The binder, a nanobody, covered a stretch of β-strands and adjoining loops on a bacterial Wzt C-terminal domain-containing protein. This surface combined hydrophobic side chains, several histidines and a run of acidic loop residues.

Target sequence: MDIQIAALCDAATDSHGKLNILGTFDTINAGQLPAVHPQCSIALRLVFNKMEEGHKELKLTFVDEDGKLVMPSIDIPVDVQVPDDTSFISRNFIINIQQLRFERAGHFGIDIALAGHHVGSIPLLVRHTAAAQPPQDA

Starting nanobody: QVQLVESGGGLVRTGGSLRLSCAASGSISSIYTTKWYRQAPGLQREWIATITSFDFTYYASSVEGRFTGSRENEETVYLYLNNLEPEDTAVYYCEVYDPLTEESYWGQGTQVTVSS

Here is the predicted structure of the unmutated complex.
Amino acid sequence: MDIQIAALCDAATDSHGKLNILGTFDTINAGQLPAVHPQCSIALRLVFNKMEEGHKELKLTFVDEDGKLVMPSIDIPVDVQVPDDTSFISRNFIINIQQLRFERAGHFGIDIALAGHHVGSIPLLVRHTAAAQPPQDA
Amino acid sequence: QVQLVESGGGLVRTGGSLRLSCAASGSISSIYTTKWYRQAPGLQREWIATITSFDFTYYASSVEGRFTGSRENEETVYLYLNNLEPEDTAVYYCEVYDPLTEESYWGQGTQVTVSS
Repeated sequence: MDIQIAALCDAATDSHGKLNILGTFDTINAGQLPAVHPQCSIALRLVFNKMEEGHKELKLTFVDEDGKLVMPSIDIPVDVQVPDDTSFISRNFIINIQQLRFERAGHFGIDIALAGHHVGSIPLLVRHTAAAQPPQDA
Repeated sequence: QVQLVESGGGLVRTGGSLRLSCAASGSISSIYTTKWYRQAPGLQREWIATITSFDFTYYASSVEGRFTGSRENEETVYLYLNNLEPEDTAVYYCEVYDPLTEESYWGQGTQVTVSS
């Protein structure tokens, strides 16, 4: 199995097997913490060969610098069937995330596992932009 | 069952180098975020390095610039110890954390001894 595409983005769609990706990013600048990112997507395109037919589980784990989950893990059942007249099949996955919350700035990652094996990751940096926060009067 | 084995410790002179490894075996299929600690005799265990599951690494100020962590593959992480000093003498431990079970796995430790 090969990862052809793995990205965080503003949005993604699947048009008859064609993956459309709008606005890939790797950094969030937060004016305050905790921060809430209202909407984003994870876009994946995985390529399977004939030796990889069968039922598999795709697992995404969004983790912080300590390896702790930022949100619940995402488990996607995958049924891979490669037609006899092809040597491979591609599968698109779009995961929409609403109200993504960060307690602190730092480095984060989305780990991609297939059938219990880590196969890749998507990095994310969350920065605190200190100049954007007004002083508190307390 | 997950089993972690640290190796690569030994006796070296001041200024020497070692490569420590943290290897997982058993039914584990992938290493999660790995942390390195050390404990000198009579002292508390000290965190020294983190190698995340997404290949970001960071270090305690006491070892930054001298120690380097890297991920070899899904089952093995290395810690390279360079420019060793007598103060680096300790038992070195790796910890692997599983975010789904919230459990940590520890090895038995490997001794590093730095002579003057």

All structures and binding changes described here were computational predictions, not experimental observations. Numbering runs sequentially along each chain rather than by an antibody scheme. Every edit was made in the binder, and each variant was compared with its parent, the best design up to that point.

The first variant combined p.Ser30His, p.Phe54Leu and p.Phe56Arg. In CDR1, Ser30 had hydrogen-bonded to the backbone of target His118. In CDR2, Phe54 had rested on target Val63, Asp64, His107, Phe108 and Gly109, and Phe56 on Glu65 and His107. The result was a large predicted loss. No reliable pose emerged, possibly because both aromatic rings were removed at once.

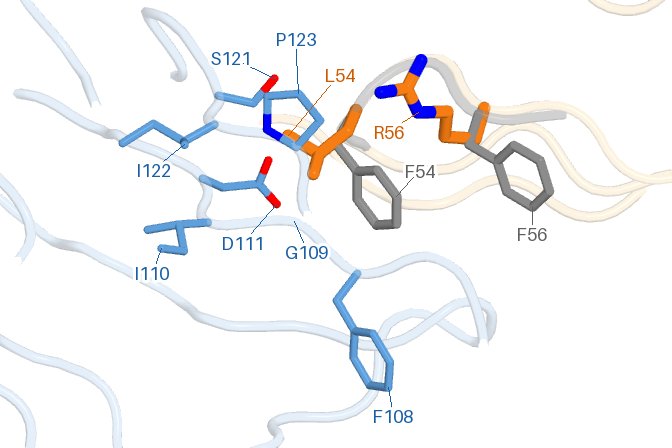
Edits p.Phe54Leu and p.Phe56Arg on the parent's pose near target Phe108 and Gly109, with old side chains gray, new ones orange and target residues blue. These views use one predicted model apiece and draw its polar contacts as dashes; the text follows the consensus of the predictions, so the two can differ.

Next came p.Lys35His, p.Thr52Lys and p.Tyr58Phe, all facing the target's acidic loop. Lys35 in CDR1 had formed a salt bridge with target Asp66, while in CDR2 Thr52 had touched target Glu65 and Tyr58 had hydrogen-bonded to both. This variant was expected to be a much weaker binder. Its placement was uncertain, though giving up polar bonds to that loop may have contributed.

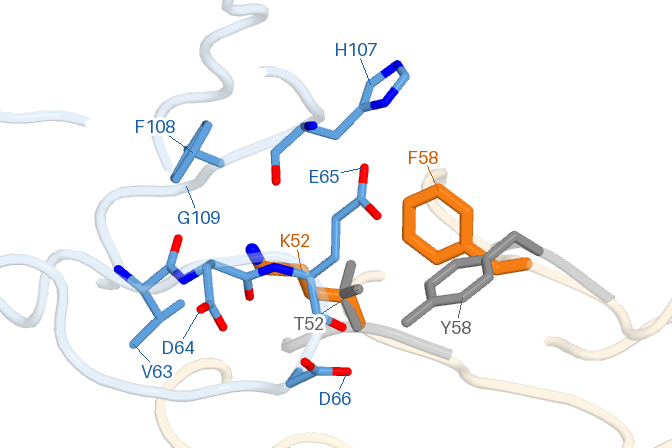
Edits p.Tyr58Phe and p.Thr52Lys on the parent's pose, beside target Glu65 and Asp66.

The pair p.Phe56Leu and p.Tyr97Phe altered the ring lying on target Glu65 and His107 and a CDR3 ring lying on target Gly67 and Lys68. It was predicted to be advantageous, and the variant became the parent. Leu56 retained only His107, while Phe97 kept both partners, suggesting that the hydroxyl was dispensable. Binder Ile31 and framework Glu74 also gained contacts with target His118, which may have helped.

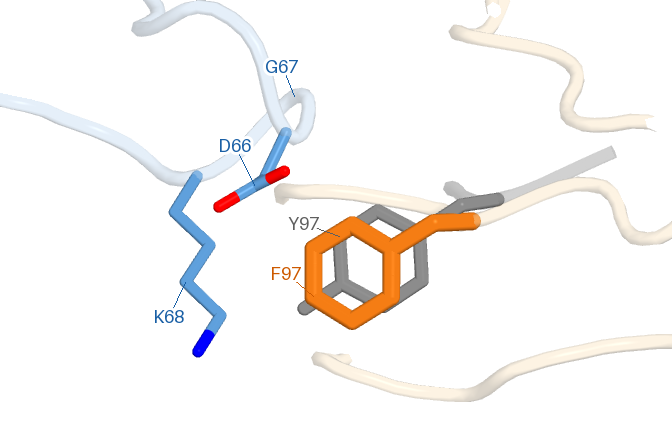
Edit p.Tyr97Phe beside target Asp66, Gly67 and Lys68.

In CDR3, p.Pro99Leu and p.Leu100Ile replaced a proline that sat against target Val63 and Leu69 and a leucine that touched target Lys59. A large predicted loss followed, with no dependable binding geometry. Proline restricts the backbone, so it may have held the loop in shape.

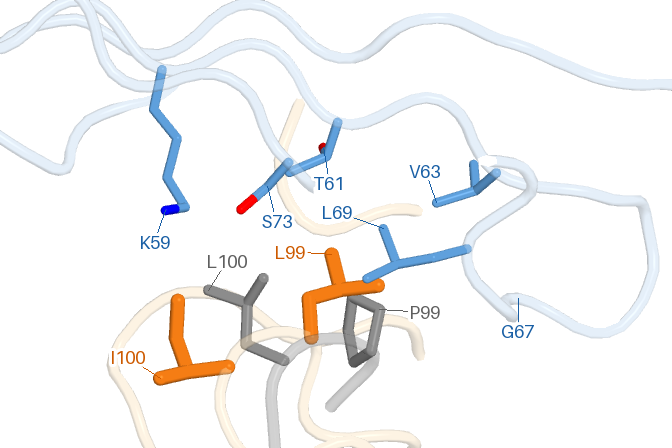
Edits p.Pro99Leu and p.Leu100Ile near target Lys59, Val63 and Leu69.

Another variant joined p.Ile31Asn, at a CDR1 contact with target His118, to p.Phe54Leu, on the patch around target Val63 and Phe108. It was predicted to be severely damaging and could not be placed with confidence. Leucine may have covered that patch less well than a flat ring, although it was never tested alone.

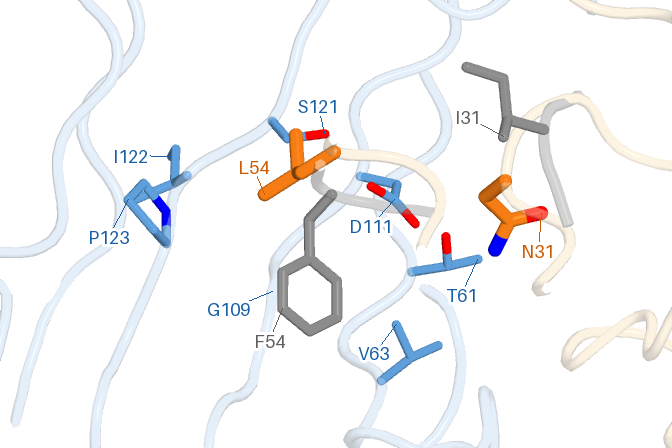
Edits p.Phe54Leu and p.Ile31Asn on the parent's pose, near target Val63, Gly109 and Asp111.

The edits p.Phe54Tyr and p.Leu56Phe changed the ring on that same patch and the leucine against target His107. The variant was expected to be a weaker binder. Tyr54 hydrogen-bonded to the backbone of target Asp64 and His107, and Phe56 reached target Pro123. However, binder Ile31 left target His118 and binder Glu74 left target His117, perhaps outweighing the new contacts.

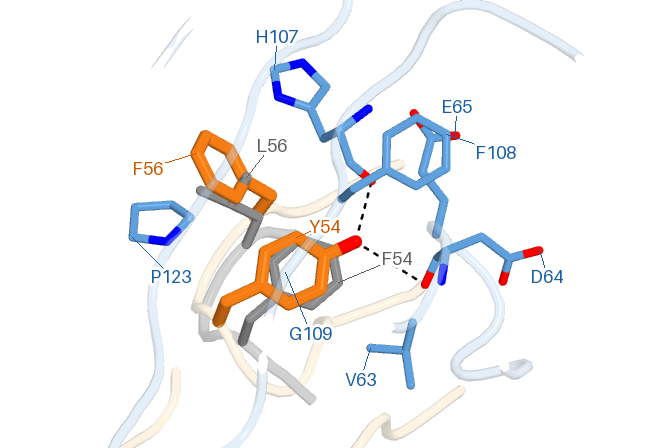
Edits p.Phe54Tyr and p.Leu56Phe near target Asp64, His107 and Pro123.

With p.Ile31Ala, p.Phe54Tyr and p.Phe97Arg, the affected target contacts were His118, the Val63 patch, and Gly67 with Lys68, respectively. The predicted loss was large. Ala31 settled against target Thr61 and Asp111, and Tyr54 bonded to the backbone of target His107, but Arg97 only grazed the loop. Losing the ring's packing there was a plausible cause.

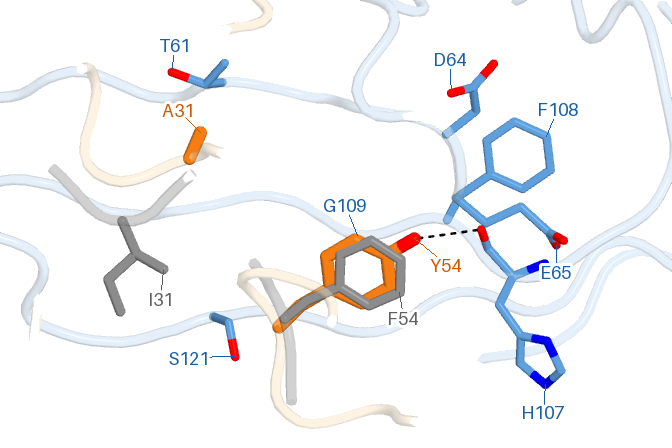
Edits p.Phe54Tyr and p.Ile31Ala near target Thr61, His107 and Phe108.

A related variant repeated p.Ile31Ala and p.Phe54Tyr, this time with p.Tyr58Lys, where the tyrosine had leaned on target Glu65. It gave a predicted gain and became the parent. Lys58 formed a salt bridge with Glu65, Tyr54 bonded to the backbone of target Asp64 and His107, and Ala31 again met target Thr61 and Asp111. Binder Ser30 replaced Ser53 as the hydrogen-bond partner of Asp111. The contrast with the previous variant pointed to keeping Phe97, adding a complementary charge at 58, or both.

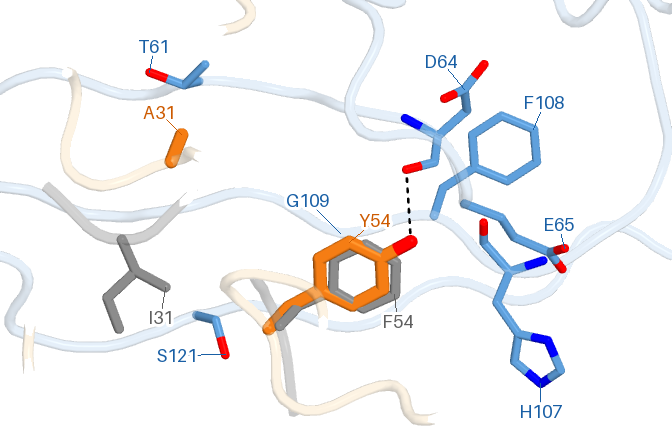
Edits p.Phe54Tyr and p.Ile31Ala near target Thr61, Asp64 and His107.

Then p.Thr50Leu and p.Leu100Lys changed a CDR2 residue that scarcely reached target Glu65 and the leucine now lying on target Lys59 and Leu69. This was expected to be a far weaker binder. Leu50 stayed marginal, and Lys100 found no stable partner, perhaps being repelled by Lys59.

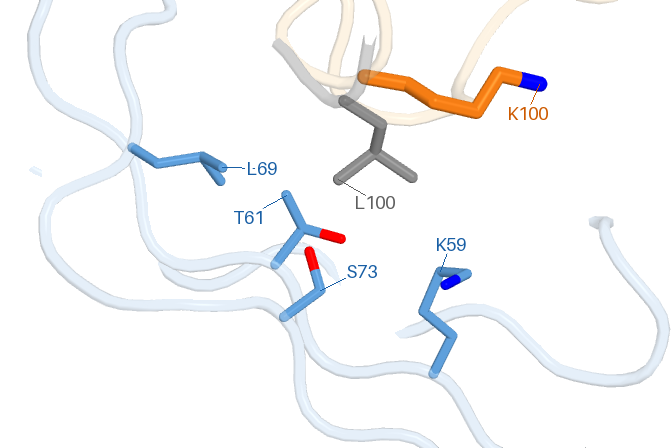
Edit p.Leu100Lys near target Lys59 and Leu69.

The edits p.Leu56Glu and p.Leu100Tyr replaced two leucines, one on target Glu65 and His107 and the other on target Lys59 and Leu69. They were predicted to be highly damaging. Glu56 lost Glu65, consistent with repulsion between acids. Tyr100 hydrogen-bonded to target Thr61 but gave up Leu69, and binder Pro99 lost target Val63, so the larger ring may have displaced CDR3.

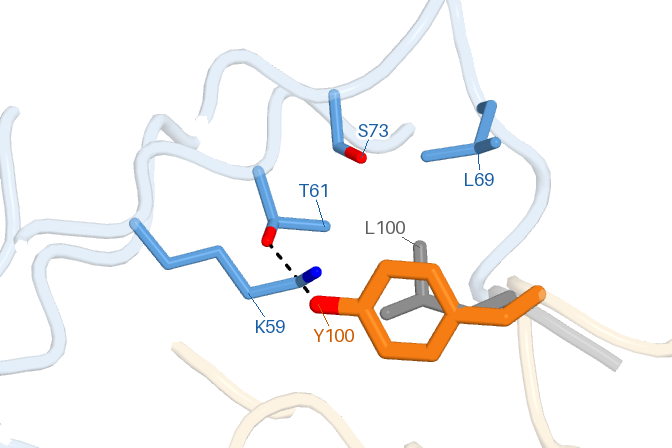
Edit p.Leu100Tyr near target Lys59, Thr61 and Leu69.

In the variant carrying p.Ser30Asp and p.Leu56Gln, the old serine had bonded to target Asp111 and touched His118, and the leucine had spanned target Glu65 and His107. The outcome was a predicted loss. Asp30 put a negative charge close to Asp111, probably an unfavorable pairing, and Gln56 kept only His107.

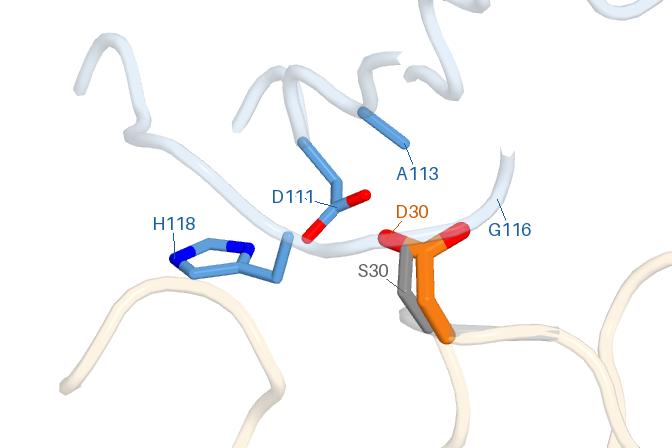
Edit p.Ser30Asp near target Asp111 and His118.

The pair p.Tyr54Phe and p.Leu56Phe restored two starting residues. Tyr54 had bonded to the backbone of target Asp64 and His107, and Leu56 had touched target Glu65 and His107. Expected to be a stronger binder, this variant became the parent. Phe54 covered its patch without those hydrogen bonds, Phe56 kept the leucine's partners, and binder Lys58 added a salt bridge to target Asp66. The hydroxyl's bonds may not have repaid the cost of removing it from water, though neither edit was isolated.

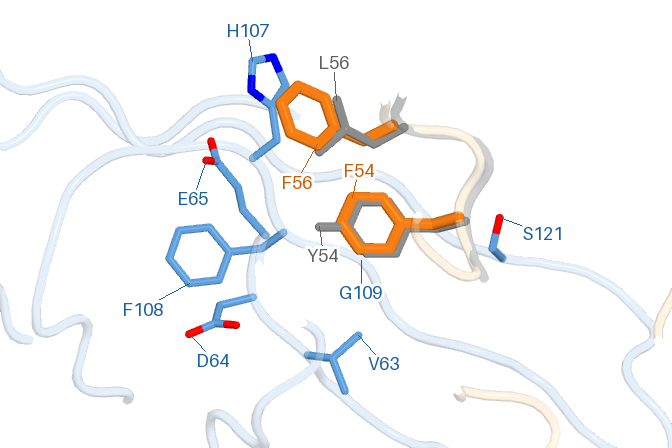
Edits p.Tyr54Phe and p.Leu56Phe near target Val63, Glu65 and His107.

Together, p.Lys35Arg, p.Pro99Leu and p.Leu100Arg altered the salt bridge from position 35 to target Asp66 and the CDR3 packing on target Val63, Leu69 and Lys59. They brought a large predicted loss. Arg35 bonded to the target backbone instead, Leu99 met target Thr61, Val63 and Asp111, and Arg100 kept only Lys59. Binder Ser30 and Ala31 both lost Asp111, suggesting a broader shift in fit.

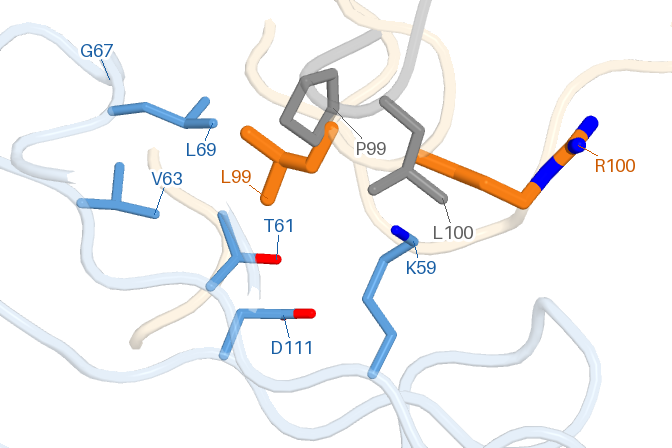
Edits p.Pro99Leu and p.Leu100Arg near target Lys59, Thr61 and Val63, with the parent laid onto the variant's pose.

Next, p.Ser30Asn and p.Leu100Pro replaced the serine bonded to target Asp111 and the leucine on target Lys59 and Leu69. The combination was predicted to be very damaging. Asn30 touched only target His118 and Pro100 made no lasting contact, so the binder had probably lost a foothold in each of two loops.

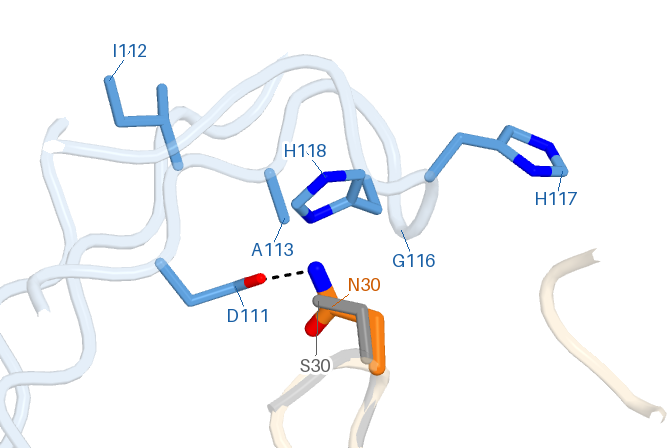
Edit p.Ser30Asn near target Asp111, His117 and His118.

The edits p.Ser30Ile and p.Ser53Leu exchanged that same serine and one in CDR2 that had only brushed target Val63, Asp111 and His118. A weaker binder was expected. Ile30 moved to target Lys59 and Ala113, and Leu53 lay on Asp111 and His118, while binder Lys58 lost its bridge to target Asp66. Giving Asp111 a hydrophobic neighbor in place of a hydrogen bond was probably costly.

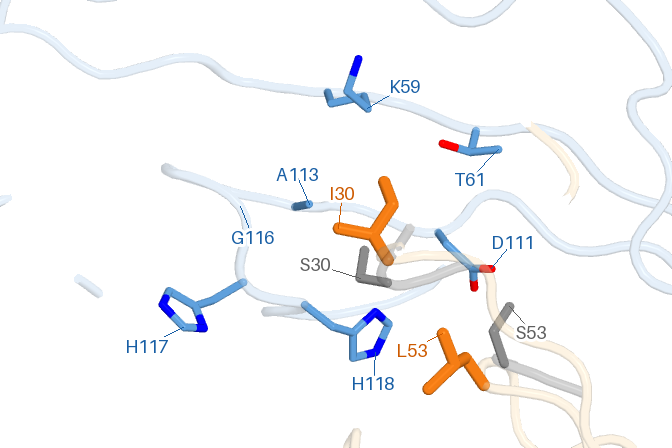
Edits p.Ser30Ile and p.Ser53Leu near target Lys59, Asp111 and Ala113.

The set p.Thr52Phe, p.Phe54Val and p.Pro99Asp changed residues that had touched target Glu65, the patch around Phe108, and Val63 with Leu69, respectively. It produced a large predicted loss. Without a trustworthy pose, contacts could not explain this, though removing a ring and placing a charge against hydrophobic residues were both plausible causes.

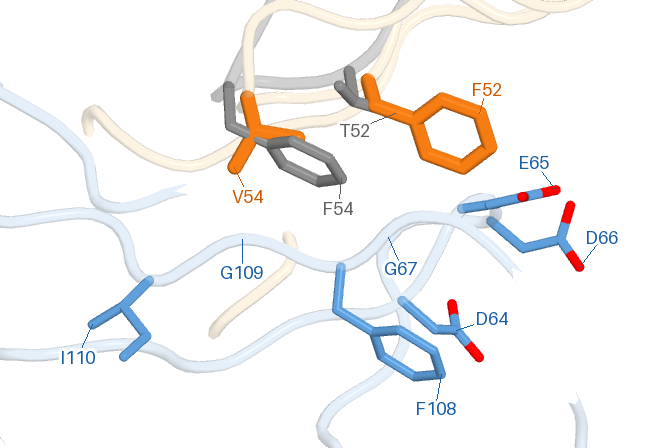
Edits p.Phe54Val and p.Thr52Phe on the parent's pose, near target Glu65 and Phe108.

The best design overall was the variant that restored Phe54 and Phe56. It differed from the starting nanobody by p.Ile31Ala, p.Tyr58Lys and p.Tyr97Phe, had a confidently modelled interface, and was expected to be a much stronger binder.

Final nanobody: QVQLVESGGGLVRTGGSLRLSCAASGSISSAYTTKWYRQAPGLQREWIATITSFDFTKYASSVEGRFTGSRENEETVYLYLNNLEPEDTAVYYCEVFDPLTEESYWGQGTQVTVSS

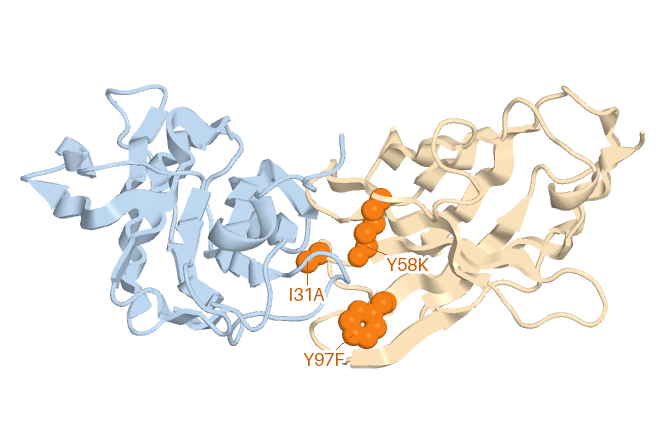
The whole final complex, with the target pale blue, the binder pale orange and side chains that differ from the start as orange spheres.

The predictions favored hydrophobic packing bordered by complementary charge. In the binder, that meant an aromatic ring at 54, preferably phenylalanine, on the patch around target Val63 and Phe108, with phenylalanine or leucine at 56 against target His107. In CDR3, it meant Phe97 on target Gly67 and Lys68, and Pro99 and Leu100 across target Val63, Leu69 and Lys59. Binder lysines at 35 and 58 matched target Glu65 and Asp66. Small residues, serine at 30 and alanine at 31, suited target Asp111, while framework Glu74 engaged target His117 and His118.

The predictions disfavored variants with aliphatic residues at 54, polar or charged residues at 56, arginine at 97, or any tested replacement of binder Ser30, Lys35, Pro99 or Leu100. Placing like charges together also fared poorly, and extra hydrogen bonds did not reliably bring a predicted gain. Because the edits always came in groups, these preferences for individual positions remained inferences.